# Fitting a minibinder to the sheet and loop of an HPF/RaiA protein

A binder at this site had to cover a β-sheet where small hydrophobic patches lie among charged side chains, along with an adjoining glycine-containing loop. The chemical problem was to bury that surface without leaving its polar groups unpartnered. The target was an HPF/RaiA family ribosome-associated protein from unclassified Oxalobacteraceae. All structures and binding outcomes here were computed rather than measured.

Target sequence: MNLQMVAQDFSLTPSLQDYLQRRLGAAFARVSSRVMRIVVHLRDLNGPRGGCDMACQISVTIPGQPAVVIREVQSDMYKAINAAIKRAAYRARVVTHRRSSPRYAKPDIMPDTSLHSEEPGARD

Starting 78-residue minibinder: DRDLREFNRLADQFKRLFYIPVERISLRELSRRGRDLIRRLKDVVRRASFDTRDARASIRKFERILRDEEEWLRKYGQ

A model of the two together, with the target as the first chain:
Amino acid sequence: MNLQMVAQDFSLTPSLQDYLQRRLGAAFARVSSRVMRIVVHLRDLNGPRGGCDMACQISVTIPGQPAVVIREVQSDMYKAINAAIKRAAYRARVVTHRRSSPRYAKPDIMPDTSLHSEEPGARD
Amino acid sequence: DRDLREFNRLADQFKRLFYIPVERISLRELSRRGRDLIRRLKDVVRRASFDTRDARASIRKFERILRDEEEWLRKYGQ
């Protein structure tokens, strides 16, 4: 699982990097073998006078699935990070939980018919 | 005063674009609305009677934010 962090108009301190690594590692632990890359983008949306619009965006790349893309804006950057991680991990688990949907595990259409099959023997 | 209130209103609308869930607005629509709001912010600054130093800084920041969001969504937000 590759992790990339980008900050815009916001300081990406070593403490914050460590926090992100720990939180993302824990949140994605159960799906990490399915996740190729996580990109975190931090932004301060406020003008020079400041404000309460701190953005955290997370993109999760899961091979064979649409990317999970989350954007959270909160009054505080740690709140935005925590909310974004929670939503991204939940969405990643939903996208990868084909174990609880036995009939959906395989593509049912292939260009060549020799590989076109639903999973045989799936039980309810 | 009036111009400042209009600037702040438009600035809030720009930031609110980023509260829209990613799946509910396309890159094209986000770009279109963002650029329109930036144009309107520049119009307010052009005719403003207030000290526009902070407003101009906000506009430059909003331009960077929009450009980087467009790039981010193009690269990662398939």

The binder made contact through helix 1, the loop after it, and helix 3. Each mutant carried two swaps in the binder and was compared with the running best, initially the starting design.

## Y19F and R64P

The predicted effect of Y19F with R64P on binding was strongly unfavorable. Y19 had hydrogen-bonded to target D53 and rested on target V73, while R64 formed a salt bridge with target D9. The mutant had no reliable pose. Phenylalanine lacks the hydroxyl, and proline both removes the charge and disrupts helices, so either could have been responsible.

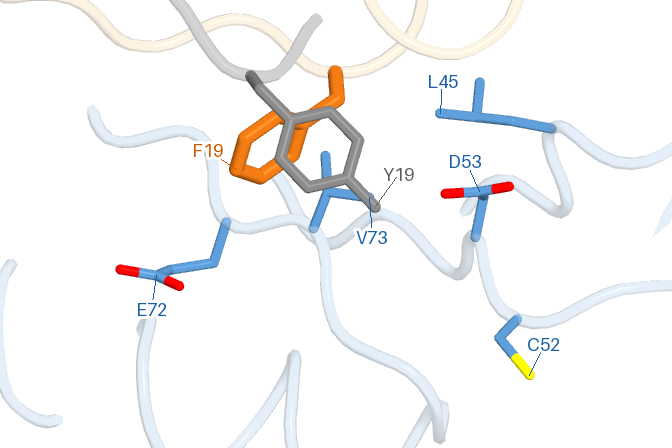
Y19F overlaid on the earlier pose near target D53 and V73, with the old side chain gray, the new one orange and target residues blue. Each close-up shows one of several predicted models, with close polar atoms joined by dashes; the discussion ignores those that don't recur across predictions.

## D68Q and Y76R

Modelling D68Q with Y76R suggested much poorer binding. In helix 3, D68 had hydrogen-bonded to target Q8, and Y76 had lain against target V39 and S59. No convincing complex emerged. Arginine may have suited that uncharged patch poorly, though its effect was not isolated.

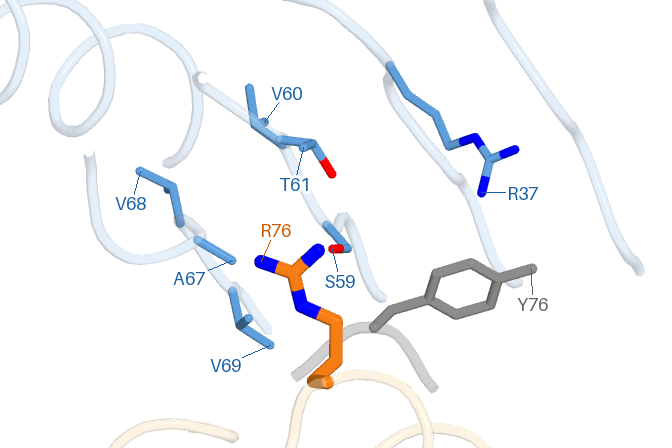
Y76R overlaid on the earlier pose near target R37, S59 and V69.

## F62H and D68N

With F62H and D68N, the binder was expected to bind less strongly. N68 gave up the hydrogen bond to target Q8 for bonds to target H41 and R43. H62 lost the phenylalanine's faint contact with target L45, and Y76 stopped packing against target S59. The new hydrogen bonds apparently did not offset the other changes.

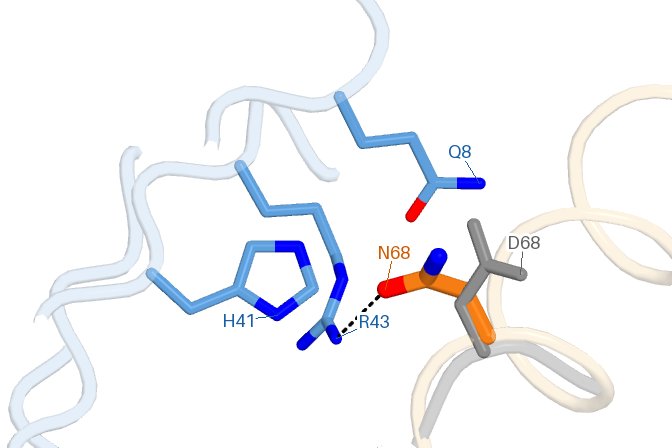
D68N with target Q8, H41 and R43.

## K15A and L17Y

For K15A with L17Y, the computed effect on binding was very unfavorable. K15 in helix 1 had laid its chain against target L45 and paired its charge with target D53, whereas L17 only grazed target R71. The pose became uncertain. Losing the lysine's two roles seemed the likelier cause, although the tyrosine could have contributed.

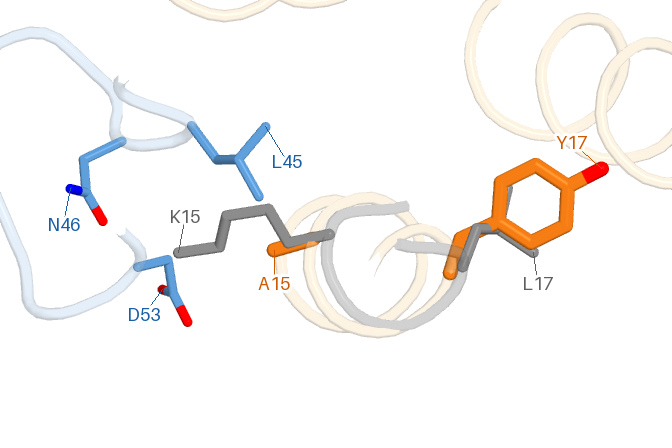
K15A and L17Y overlaid on the earlier pose near target L45, N46 and D53.

## V22T and F62Y

Predictions for V22T with F62Y pointed to far weaker binding. In the binder's loop, T22 kept the valine's packing against target V69 and R71 and added a hydrogen bond to that V69's backbone. Y62 still just brushed target L45, while W72 lost contact with target V69. These modest changes did not explain so large a drop.

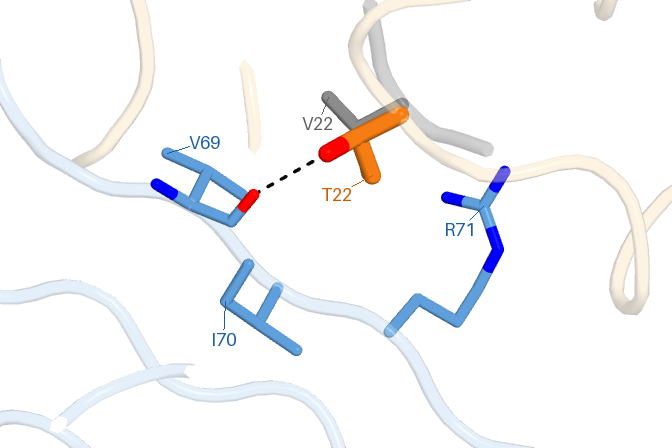
V22T with target V69, I70 and R71.

## I25W and D54K

Carrying I25W and D54K, the binder was predicted to hold the target much less strongly. Both positions were peripheral, with loop residue I25 near target R71 and D54 of helix 3 near target P48 and R49. No dependable pose remained. Lysine might have repelled that R49, or tryptophan might have crowded the binder's loop.

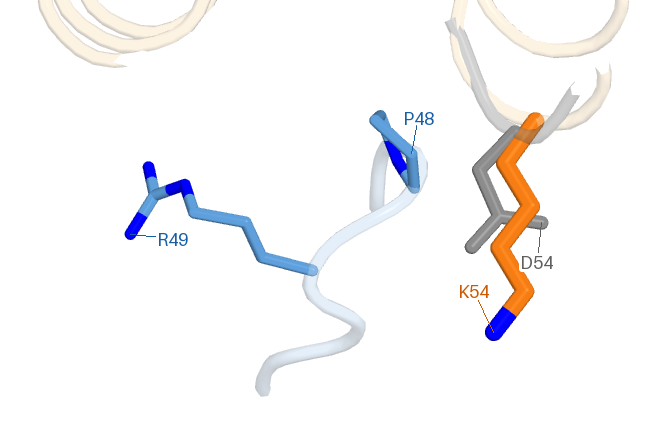
D54K with target P48 and R49.

## A57E and D68E

The modelled effect of A57E with D68E on binding was favorable. E57 packed against target P48, which alanine had scarcely reached. E68 still touched target Q8 but lost the hydrogen bond. W72 gained a bond to target H41, while Y76 lost packing against target S59. Longer side chains may have fitted the gaps better. Both swaps entered the running best.

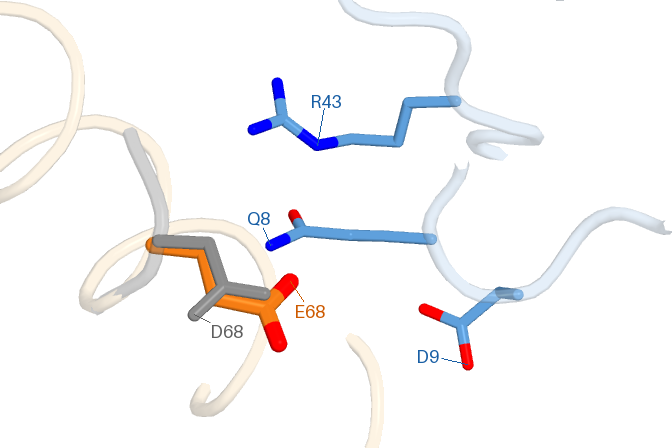
D68E with target Q8, D9 and R43.

## I20K and I25N

Modelling I20K with I25N indicated much poorer binding, with no trustworthy pose. I20 had bonded to target R71 through its backbone, which lysine could also do in principle, and I25 had made little contact. The two isoleucines may instead have held the binder's loop in shape.

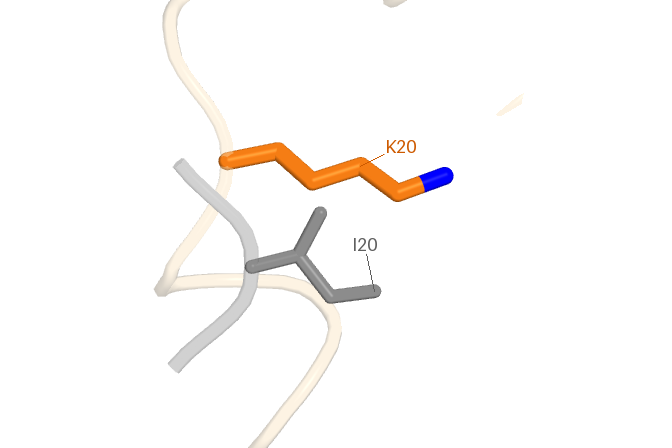
I20K, with no target residue close enough to draw.

## Y19L and I65F

With Y19L and I65F, binding was expected to be far weaker. Leucine could not reproduce the hydrogen bond from Y19 to target D53, and phenylalanine added bulk where I65 had fitted against target R43 and L45. The complex could not be placed with confidence. Both mutants lacking the Y19 hydroxyl had now fared badly, but each carried a second suspect.

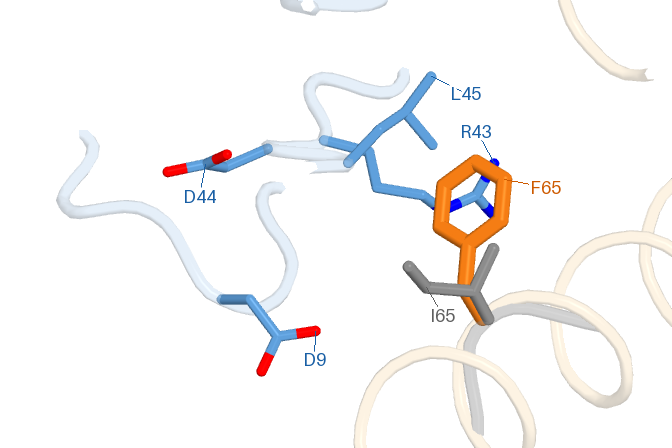
I65F overlaid on the earlier pose near target R43, D44 and L45.

## S58N and K61Y

The predicted effect of S58N with K61Y on binding was favorable. S58 had only skimmed the target loop, but N58 hydrogen-bonded to the backbone of target N46 and R49 and packed against target P48 and R49. Y61 surrendered the lysine's salt bridge to target D44 and its bond to target N46. It kept the bond to the D44 backbone and lay along target D9 and the whole stretch from D44 to P48.

Helix 1 joined in, with F7 and N8 reaching target R49 and K15 bonding to target N46, although the contact of D54 with target P48 and the bond from W72 to target H41 disappeared. A broad ring and an amide plausibly suited a loop with so much exposed backbone. This mutant became the running best.

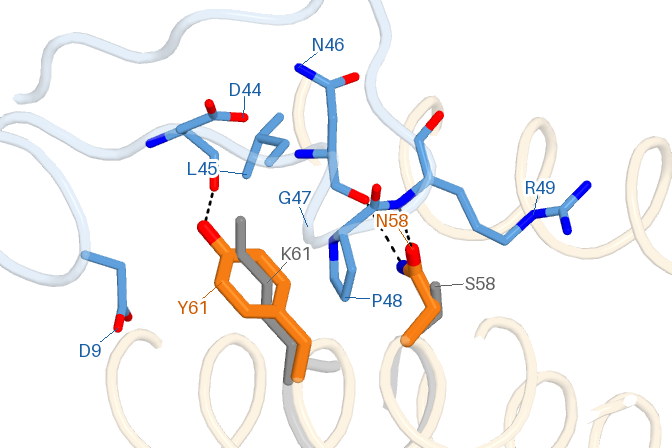
K61Y and S58N with target D9 and the loop from D44 to R49.

## V22Q and A55E

Calculations on V22Q with A55E suggested poorer binding. Q22 still packed against target V69 and R71, and E55 turned a glancing contact with target R49 into a salt bridge. However, Y61 lost contact with target L45. An exposed ion pair may have been worth too little to compensate.

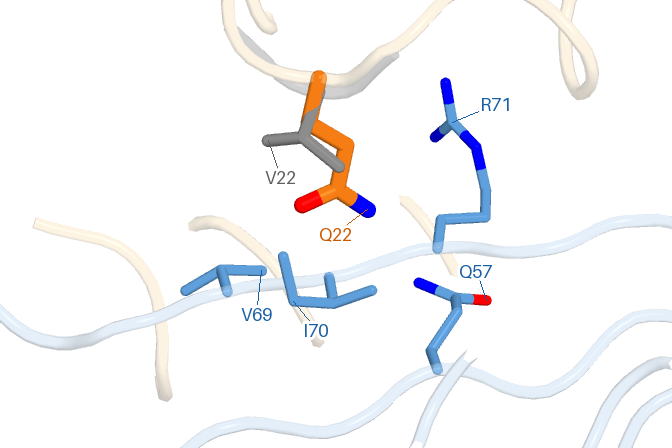
V22Q with target V69, I70 and R71.

## N8R and N58D

Given N8R and N58D, the binder was predicted to bind less strongly. R8 lost the asparagine's hydrogen bond to target R49. D58 formed a salt bridge with that arginine but gave up the backbone bonds, perhaps because aspartate lacks an amide donor. The packing of F7, K15 and Y61 against the target loop also diminished.

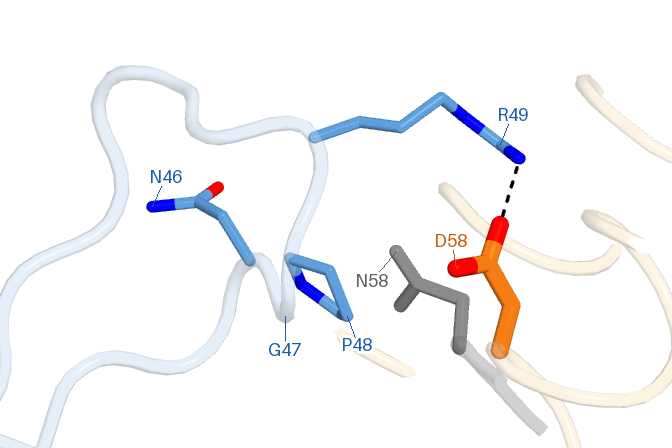
N58D with target N46, G47, P48 and R49.

## Y61R and G77I

For Y61R with G77I, the computed effect on binding was strongly unfavorable. R61 made a salt bridge with target D9 and bonds to the loop backbone, but covered much less of the loop. F7 and N8 lost target R49, and K15 lost its bond to target N46. I77 had no lasting contact where glycine had grazed target V69, though Y76 gained packing there and at target A67. Like the earlier lysine, arginine seemed a poor substitute for a ring.

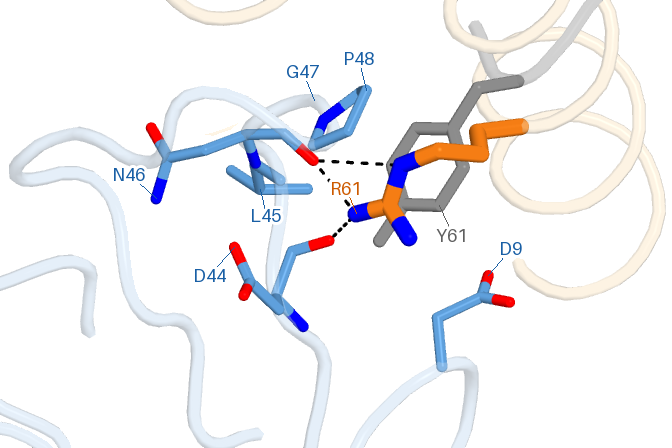
Y61R with target D9 and the loop from D44 to P48.

## K15E and I20Y

Modelling K15E with I20Y suggested far poorer binding, and the pose was unresolved. Glutamate put a negative charge where K15 had paired with target D53 and bonded to target N46. Repulsion was plausible, but tyrosine could also have disturbed the backbone bond from position 20 to target R71.

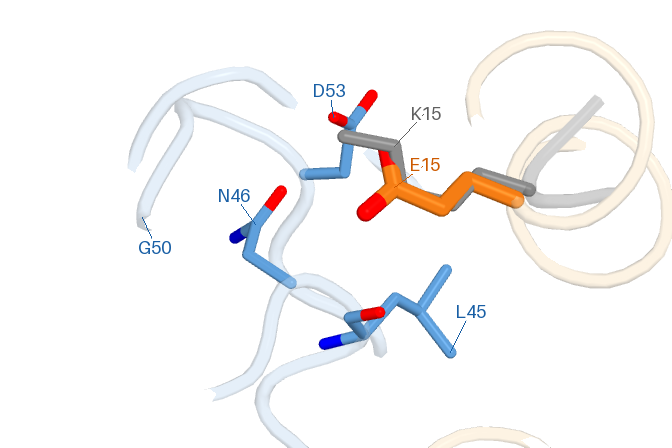
K15E overlaid on the earlier pose near target L45, N46 and D53.

## F18S and R64L

With F18S and R64L, the binder was expected to bind much less strongly. F18 had packed against target L45 and R71, and R64 had paired with target D9. The binder adopted a different pose, with S18 just touching target R87 and L64 against target R71. Removing an aromatic contact and an ion pair together probably unseated it.

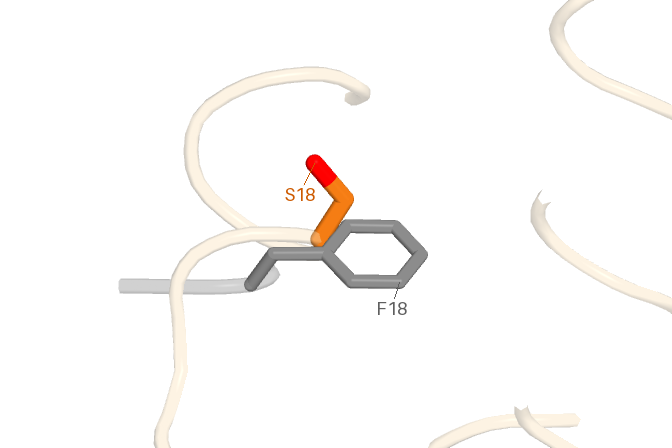
F18S with the old binder overlaid on the new pose and no target residue close enough to draw.

## L30F and E68Q

The predicted effect of L30F with E68Q on binding was favorable. Q68 stayed against target Q8 and added hydrogen bonds to target D9 and R43. In helix 2, F30 lightly touched target R71, where leucine had made no stable contact. Y76 gained packing against target V69 as V22 lost it, and F18 and I65 stopped packing against target R71 and R43, respectively.

An amide both donates and accepts hydrogen bonds, which could suit a spot between an acid and a base, though F30 may share the credit. This also cast more suspicion on Y76R in the earlier mutant containing Q68. Both swaps joined the running best.

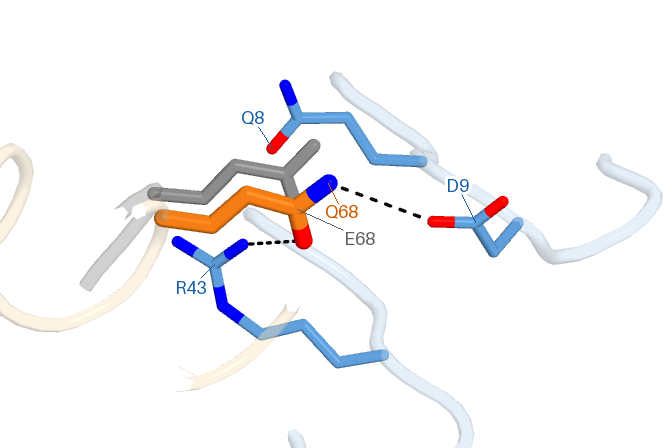
E68Q with target Q8, D9 and R43.

## K15N and W72T

Predictions for K15N with W72T indicated much weaker binding. W72 had spanned target H41, Q57 and V69, whereas T72 made no persistent contact. The pose changed, and N15 bonded to target Q57, away from the lysine's partners at target L45, N46 and D53. Losing anchors on both helices probably caused the shift.

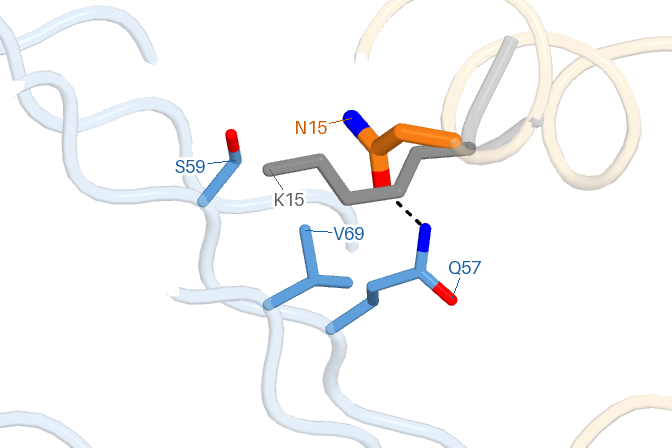
K15N with the old binder overlaid on the new pose, near target Q57, S59 and V69.

## What this target wants from a binder

The best design came from the L30F and E68Q mutant and differed from the start by L30F, A57E, S58N, K61Y and D68Q. Its predicted binding was far better, with a confidently modelled interface.

Final sequence: DRDLREFNRLADQFKRLFYIPVERISLREFSRRGRDLIRRLKDVVRRASFDTRDARENIRYFERILRQEEEWLRKYGQ

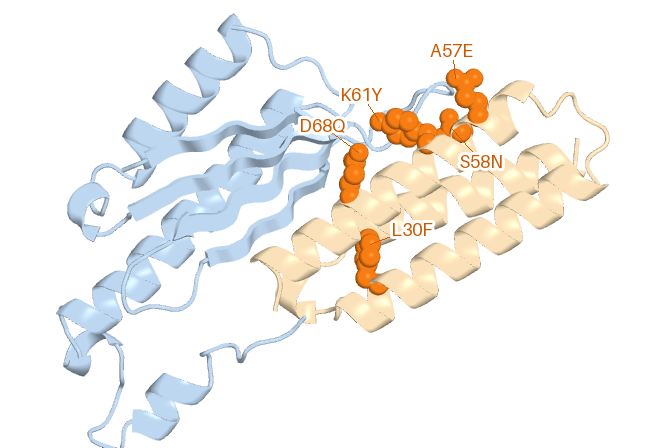
The final complex, with the target pale blue, the binder pale orange and side chains that differ from the start as orange spheres.

Because swaps came in pairs, preferences at single positions remain inferences. At the target loop, the predictions favor a broad aromatic at binder position 61 and an amide at 58 that can bond to backbone, supported by E57 against target P48 and by F7 and N8 at target R49. Around target L45 and D53, they favor the binder's positive K15, hydroxyl-bearing Y19, and hydrophobic F18 and I65.

Across the sheet, the predictions favor keeping the binder's aromatic W72 and Y76, the backbone bonds from F18 and I20 to target R71, and the salt bridges from E69 to target R43 and R71, although E69 was never varied. Near target D9, they favor R64 and a long amide at 68.

They argue against shrinking the aromatic anchors, introducing proline into helix 3, putting polar or bulky residues at binder loop positions 20, 22 and 25, and trading close coverage of the target loop for a salt bridge.